On its target, a HutD family protein from Gammaproteobacteria, this nanobody covers a surface built mostly of beta strands. One part carries nonpolar side chains, while another is rich in glycine and leaves backbone within reach.

Target sequence: FNLMWKRELLQAELLHRPLVGSMFFFCEPGVAWALHLLAGQAQFGADSGLPALQAGDTAWLAAGERQRHALSGGGELLAIRVCAAGA

Starting nanobody: EVQLVESGGGLVQPGGSLRLSCAASGGYDYMSNWGWFRQAPGKEREFVAAIHKGPSNTAYADSVKGRFTISADNSKNTAYLQMNSLKPEDTAVYYCAKDRGNWDWDWGQGTLVTVSS

The predicted pose of the binder on its target:
């Protein structure tokens, strides 16, 4: 049953930050991000291939090859860094 | 470290207008991005407006769109918030913020805006 113990498989860090200008999120093997915009408006850089965020939207930045995602705008952001659990 | 000082707050009747200013001094600032946030008694601090470099260079909270306008004069290291059609719900301490990069921010001390009959 895949939902029984997420903490044993994944570690997550929740960050609550204002967004004023640009923030950068780095994905790599074993590192992903969930970004939730609480208020305001923001856009990803073209390299991310993601639509703009409005208040209430969530974006998933998948783990994979190393990639930088730029998010630019203004608002209030919840960022969740999700990592594969360490040894 | 950049120091931020807000001014222009006060008591105003509903439907009135105020203009807030935020002056930055000290430190070194590459980014030229500014934000306004506010905190009403008993509530969490909330986003009001931002002006930044990039596409669609301004952003506003839904509750203030069409009533508030953010602007900046970077030659004076100053940002402004023009607040029109004020409502009692706009009563709060208003804070100016600047990004420092690396997910860090400088904040002002705040200026009180009271909208009341």
């Amino acid at each position: 049953f895949n939902l029984m113990w997420k903490r044993e498989l994944l570690q997550a860090e929740l960050l609550h930050r204002p967004l004023v200008g640009s923030m950068f999120f780095f994905c790599e093997p074993g590192v992903a991000w969930a970004l939730h915009l609480l208020a305001g408006q923001a856009q990803f850089g073209a390299d991310s291939g993601l639509p703009a965020l409005q208040a209430g939207d969530t974006a998933w930045l998948a783990a994979g090859e190393r990639q930088r995602h730029a998010l630019s705008g203004g608002g209030e952001l919840l960022a969740i860094r999700v990592c594969a659990a360490g040894a | 470290e950049v120091q931020l000082v807000e001014s222009g707050g006060g008591l105003v009747q509903p439907g009135g207008s105020l203009r807030l200013s935020c002056a930055a001094s000290g430190g070194y600032d590459y980014m030229s991005n500014w934000g306004w946030f506010r905190q009403a008694p008993g509530k969490e601090r909330e986003f009001v407006a931002a002006i930044h470099k990039g596409p669609s260079n301004t952003a506003y909270a839904d509750s203030v769109k069409g009533r508030f306008t953010i602007s900046a004069d970077n030659s004076k290291n100053t940002a402004y918030l023009q607040m029109n059609s004020l409502k009692p719900e706009d009563t709060a301490v208003y804070y100016c913020a600047k990004d420092r990069g690396n997910w860090d921010w400088d904040w002002g001390q705040g200026t009180l805006v009271t909208v009341s009959s």

Numbering runs sequentially along each chain, without an antibody scheme. All structures and changes in binding here come from computation, not experiment. Replacements are always in the binder, and each variant is compared with the template, the best design so far.

In the starting template, CDR3 meets the target's nonpolar region and CDR2 lies by target Gln41, Gly73 and Gly74. Framework Phe37 and Trp107 touch target Pro18, Phe47 covers the glycine-rich area, and Tyr60 makes a backbone hydrogen bond to target Gln41.

## Variant 1: positions 35 and 56

The replacements are Gly35 to Val in CDR1 and Ser56 to Ala in CDR2. Gly35 grazes target Val20, while Ser56 has no lasting contact. With both installed, the nanobody is predicted to be a far inferior binder, and the template stays. No reliable complex emerges. Valine may crowd a space that suits glycine, though its effect is not isolated.

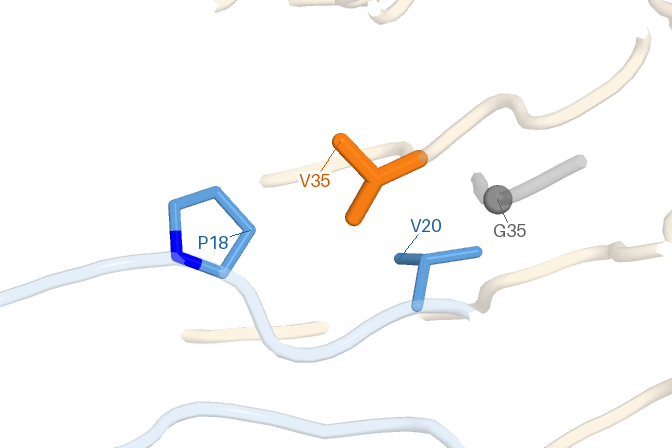
Gly35 to Val near target Pro18 and Val20, with the old side chain gray, the new one orange and target residues blue. The close-ups each come from a single predicted structure, whose polar contacts are dashed; the text goes by what most predictions agree on, which may be fewer bonds.

## Variant 2: positions 59 and 99

Ala59 to Gly alters a CDR2 residue resting on target Gln41 and Gly74, and Asp99 to Pro a CDR3 residue that brushes target Val20. Swapped into the template, the pair severely impairs predicted binding and is dropped. The binding mode is uncertain. Glycine removes a contacting methyl group and proline restricts the loop, so either could be responsible.

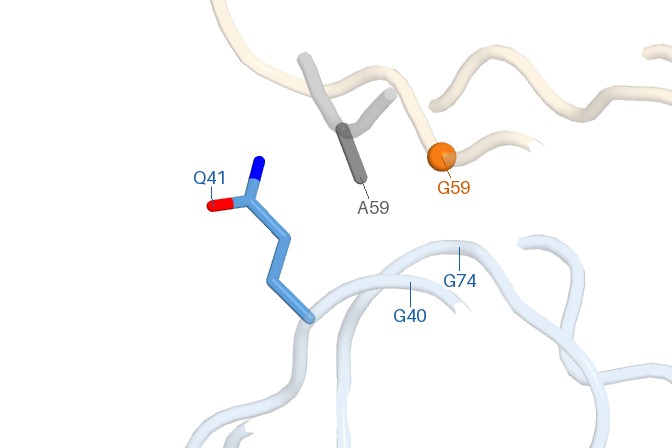
Ala59 to Gly beside target Gly40, Gln41 and Gly74.

## Variant 3: positions 33 and 55

Asn33 to Pro in CDR1 accompanies Pro55 to Glu in CDR2. Asn33 contacts target Val20 and Gly21, and Pro55 just reaches target Gln43. These replacements shift computed binding very unfavorably, leaving the template in place. No dependable pose is found. Adding one proline and removing another may disturb both loops.

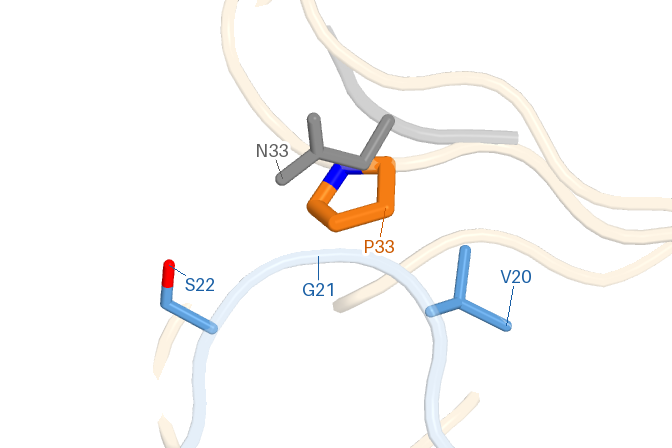
Asn33 to Pro, laid onto the template's pose, near target Val20, Gly21 and Ser22.

## Variant 4: positions 35 and 50

Gly35 to Asn is paired with Ala50 to Gly in CDR2. The old residues lightly touch target Val20 and Gly74, respectively. Relative to the template, the pair seems in the model to strongly disfavor complex formation, and it is discarded. The complex cannot be placed with confidence. A side chain at 35 may again be hard to accommodate.

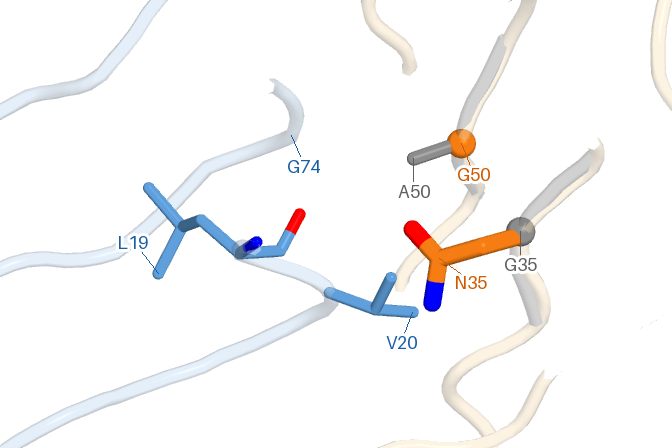
Ala50 to Gly and Gly35 to Asn, laid onto the template's pose, near target Leu19, Val20 and Gly74.

## Variant 5: positions 34 and 52

Trp34 to Met changes a CDR1 residue at the fringe of target Val20, and His52 to Arg a CDR2 residue lying against target Gly21 and Gly73. The predicted verdict is improved binding, and this variant becomes the template.

Met34 remains marginal, while Arg52 reaches target Ser72. Binder Asn33 loses target Val20, but Asp99 settles against target Val20 and Gly21 and hydrogen bonds to the backbone of Ser22. The gain may come from this indirect reseating of CDR3.

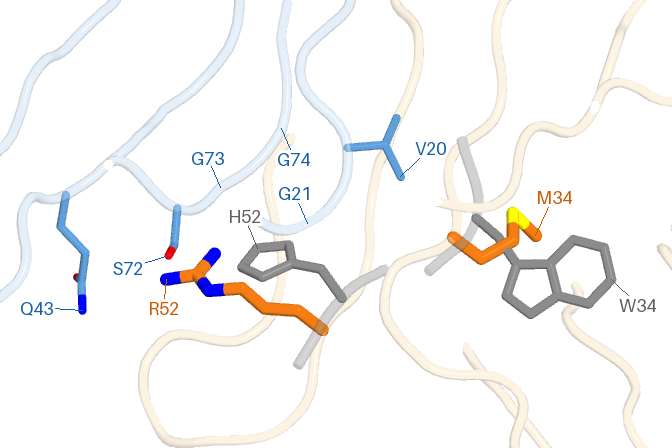
His52 to Arg and Trp34 to Met, with target Val20, Gly21, Ser72 and Gly73.

## Variant 6: positions 52 and 59

Consider Arg52 to Lys with Ala59 to Val. Arg52 touches target Ser72, and Ala59 touches target Gln41 and Gly74. The pair hurts predicted binding and is not kept.

Lys52 adds target Gly73, and Val59 adds target Gly40 and Gly73. However, binder Tyr60 loses its hydrogen bond to target Gln41, and Asp99 slips off target Val20 and Gly21. Branched valine may prop the surfaces apart.

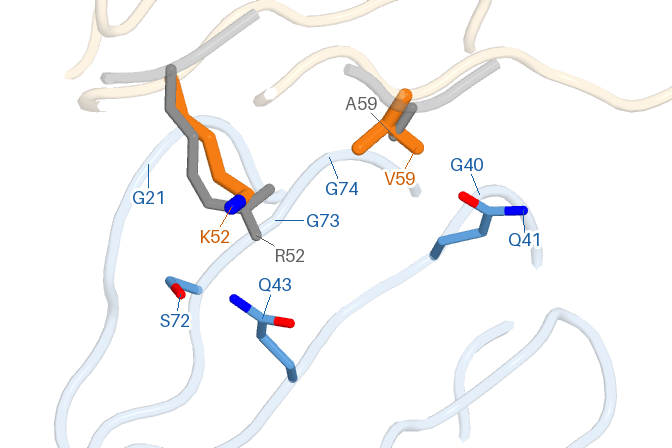
Ala59 to Val and Arg52 to Lys, with target Gly40, Gln41, Ser72, Gly73 and Gly74.

## Variant 7: positions 99 and 105

Asp99 to Lys and Trp105 to Tyr both lie in CDR3. Asp99 touches target Val20 and Gly21 and bonds to the Ser22 backbone. Trp105 now covers target Arg17, Pro18, Val20 and Met23 and bonds to the Val20 backbone. With these replacements, the nanobody is a superior binder by prediction and takes over as template.

Lys99 retains only the Ser22 bond. Tyr105 lies against target Pro18 and Val20 and hydrogen bonds to both backbones. Binder Trp103 loses its packing against target Arg17, but Asn102 gains target Met23 and Phe24, bonding to the latter's backbone. The smaller ring may let the loop engage more strand backbone.

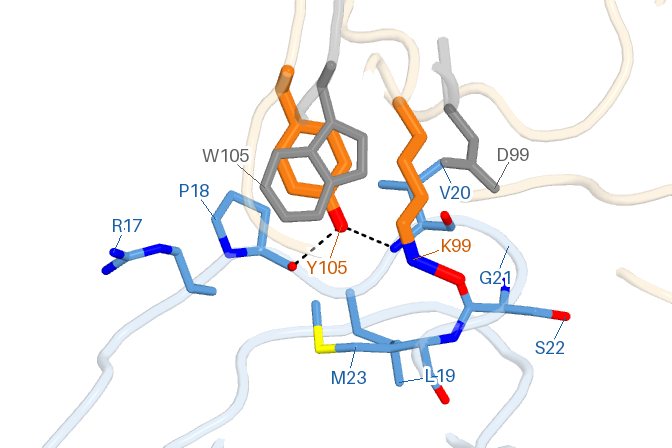
Trp105 to Tyr and Asp99 to Lys along target Arg17 through Met23.

## Variant 8: positions 99 and 105

Lys99 to Leu and Tyr105 to Glu change the residues bonded to the target backbone at Ser22 and at Pro18 and Val20. Introduced together, they sharply impair computed binding, so the template stands. No credible pose results. Leucine's side chain cannot hydrogen bond, and glutamate would bring charge to a nonpolar spot.

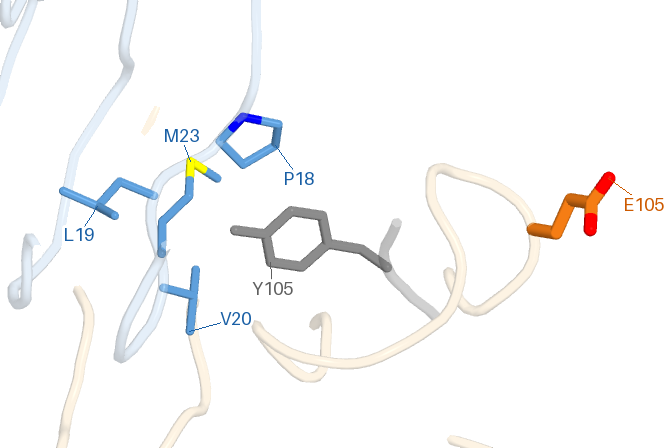
Tyr105 to Glu, laid onto the template's pose, near target Pro18, Leu19, Val20 and Met23.

## Variant 9: positions 58 and 103

Thr58 to Pro in CDR2 joins Trp103 to Gly in CDR3. Thr58 skims target Gln41, while Trp103 sits among target Leu15, Met23, Phe25 and Trp33, with a backbone hydrogen bond to Arg17. Predicted binding shifts steeply downward, and neither is retained. The pose is unresolved. Emptying a hydrophobic pocket is a likely cause, although proline may contribute.

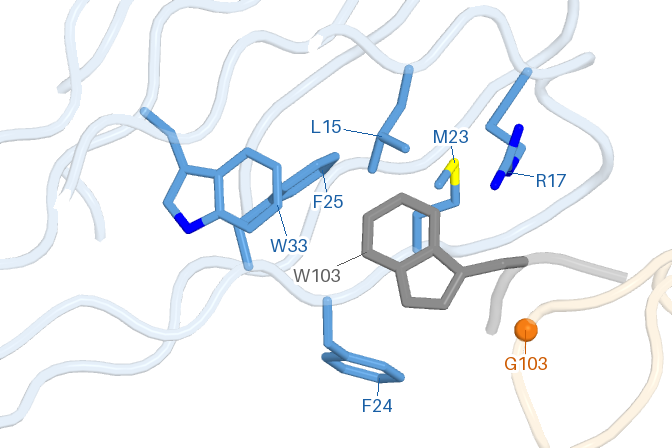
Trp103 to Gly among target Leu15, Met23, Phe25 and Trp33.

## Variant 10: positions 33 and 103

Asn33 to Ala changes a residue now touching target Gly21, and Trp103 to Phe changes the pocket's occupant. The pair appears to favor complex formation in the model and is carried into the template.

Ala33 contacts target Val20, a suitable partner for a methyl group. Phe103 gives up target Trp33 but keeps Leu15, Met23, Phe25 and the Arg17 bond, and also rests against Arg17. Either nonpolar fit could explain the gain.

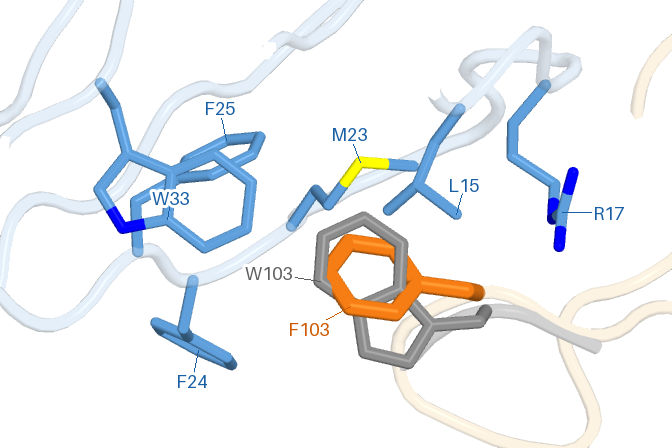
Trp103 to Phe among target Leu15, Arg17, Met23, Phe25 and Trp33.

## Variant 11: positions 33 and 102

Ala33 to Gln comes with Asn102 to Trp in CDR3. Ala33 touches target Val20, while Asn102 touches target Met23 and Phe24 and bonds to the Phe24 backbone. Binding is predicted to be greatly weakened, and the template is unchanged.

Gln33 trades target Val20 for Gly21. Trp102 keeps the bond and trades target Met23 for Phe26. The larger residues may fit less closely, but these exchanges hardly explain so large a loss.

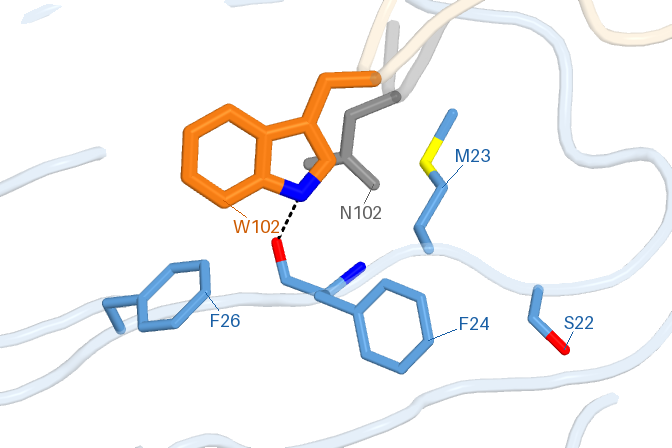
Asn102 to Trp beside target Met23, Phe24 and Phe26.

## Variant 12: positions 52 and 105

Take Arg52 to Lys, opposite target Ser72, with Tyr105 to Pro, opposite target Pro18 and Val20. The combination harms computed binding and is set aside.

Lys52 keeps target Ser72, and Lys99 gains packing with target Ser22. Pro105 touches only target Pro18 and makes no hydrogen bonds, while Phe103 loses its bond to target Arg17. Proline, which lacks an amide hydrogen and constrains the backbone, may distort CDR3.

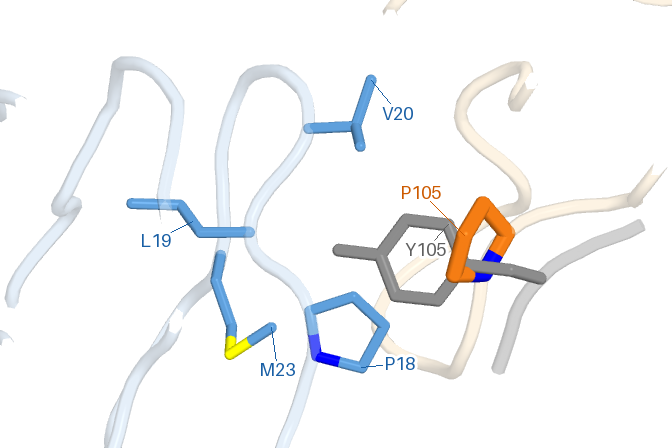
Tyr105 to Pro near target Pro18, Leu19, Val20 and Met23.

## Variant 13: positions 35 and 103

Gly35 to His, at the edge of target Val20, is combined with Phe103 to Val in the target's pocket. So altered, the nanobody is expected to be a much poorer binder, and the template remains. No trustworthy complex forms in the model. Histidine may be too large for its site and valine too short for the pocket.

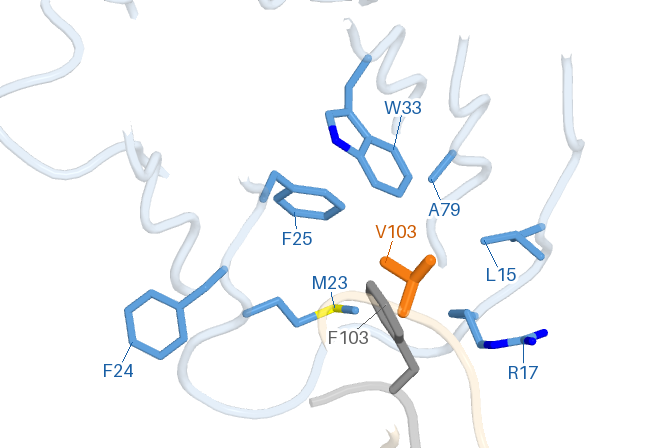
Phe103 to Val among target Leu15, Arg17, Met23 and Phe25.

## Variant 14: positions 59 and 103

Ala59 to Glu faces target Gln41 and Gly74, and Phe103 to Leu replaces the ring touching target Leu15, Arg17, Met23 and Phe25. Placed in the template, they badly impair predicted binding and are dropped.

Glu59 adds target Gly73 and a bond to the Gly74 backbone, but may bury its charge. Leu103 touches only target Arg17 and Met23 and loses the hydrogen bond, suggesting that hydrophobicity without a ring's reach is insufficient.

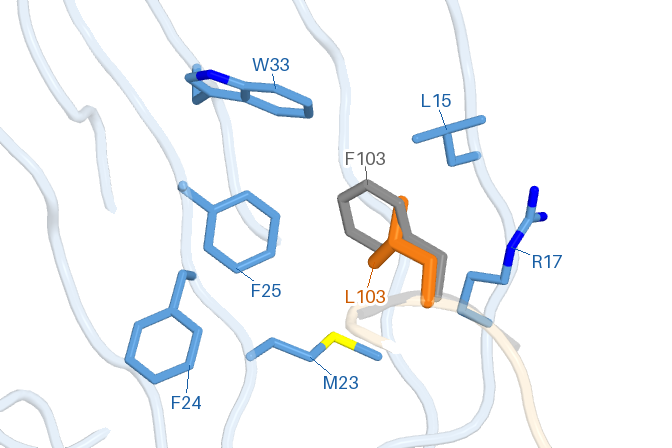
Phe103 to Leu among target Leu15, Arg17, Met23 and Phe25.

## Variant 15: positions 35 and 103

Gly35 to Phe, beside target Val20, accompanies Phe103 to Leu in the same pocket. The computed shift in binding is large and unfavorable, so the template holds. No convincing pose is obtained. Crowding at 35 and an underfilled pocket are both plausible.

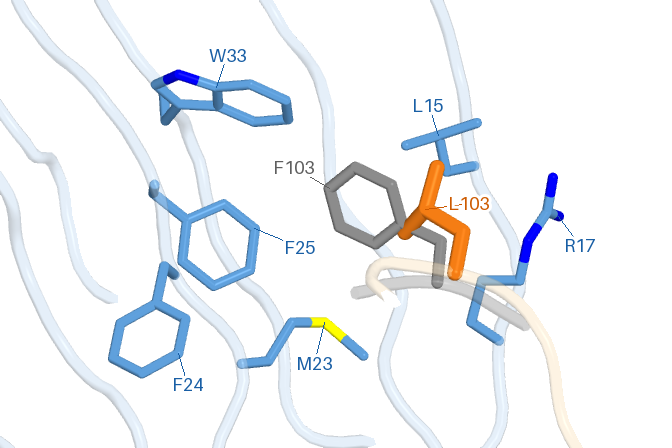
Phe103 to Leu, laid onto the template's pose, near target Leu15, Arg17, Met23 and Phe25.

## Variant 16: positions 50 and 105

Ala50 to Gln enlarges a residue that grazes target Gly73 and Gly74. Tyr105 to Met removes the ring at target Pro18 and Val20. Relative to the template, the pair disfavors the modelled complex and is not adopted.

Gln50 contacts target Val20, Gly73 and Gly74 and bonds to the Gly21 backbone, and Lys99 gains packing with target Ser22. Met105 keeps tyrosine's packing partners without its hydrogen bonds, and Arg52 leaves target Ser72. Glutamine may gain its contacts by displacing a neighbor.

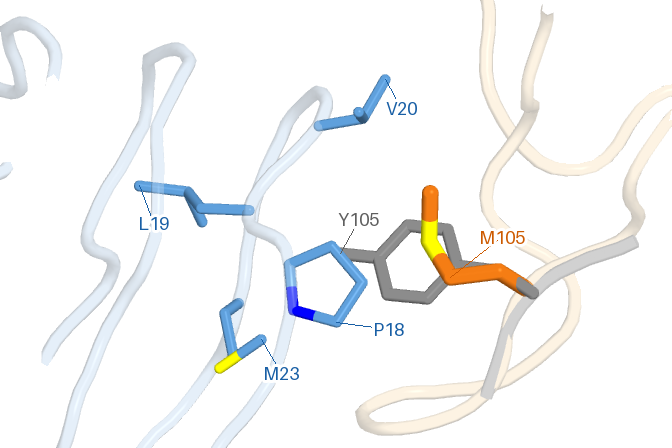
Tyr105 to Met near target Pro18, Leu19, Val20 and Met23.

## Variant 17: positions 52 and 105

Arg52 to Leu changes the contact with target Ser72, and Tyr105 to Thr the contacts and bonds with target Pro18 and Val20. Predicted binding is essentially unchanged, and the template is kept.

Leu52 spreads over target Gly21, Ser72 and Gly73, while Thr105 touches only target Pro18. Broader packing at 52 may offset the losses at 105, or those bonds may matter less than they appear to.

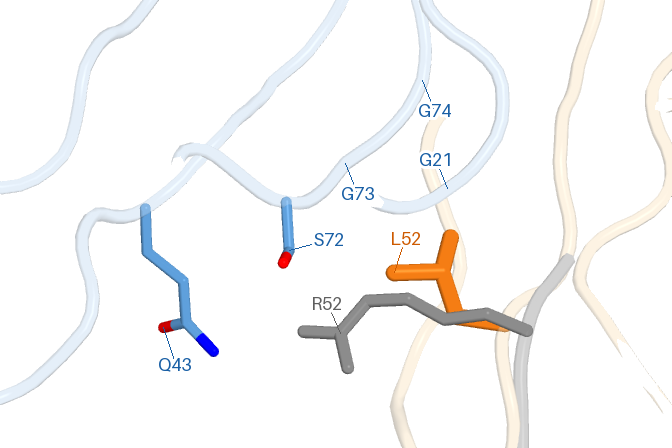
Arg52 to Leu beside target Gly21, Ser72 and Gly73.

## What the target asks of a binder

The best design overall is variant 10, with a confidently modelled interface and far better predicted binding than the start. It carries Asn33 to Ala, Trp34 to Met, His52 to Arg, Asp99 to Lys, Trp103 to Phe and Trp105 to Tyr.

Final nanobody: EVQLVESGGGLVQPGGSLRLSCAASGGYDYMSAMGWFRQAPGKEREFVAAIRKGPSNTAYADSVKGRFTISADNSKNTAYLQMNSLKPEDTAVYYCAKKRGNFDYDWGQGTLVTVSS

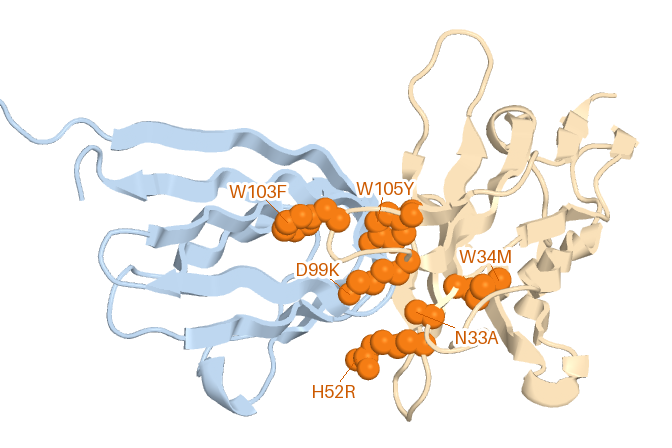
The final complex, with the target pale blue, the binder pale orange and side chains that differ from the start as orange spheres.

Because replacements came in pairs, preferences at single positions are inferences. The predictions favor an aromatic ring at binder position 103, phenylalanine in the best design, against target Leu15, Arg17, Met23 and Phe25. Around it they favor residues that hydrogen bond to the target's backbone: Lys99 to Ser22, Asn102 to Phe24, and Tyr105 to Pro18 and Val20.

Small residues are favored at binder positions 33, 35, 50 and 59, where the target presents Val20 or glycines. Position 52 suits arginine, and leucine with Thr105 does about as well. Framework Phe37, Phe47, Tyr60 and Trp107 keep their contacts in the final design but were never varied.

The predictions discourage any side chain at 35, a nonaromatic residue at 103, glutamate at 59 or 105, and new prolines in the binding loops. They also caution against added bulk that gains contacts while dislodging neighboring ones.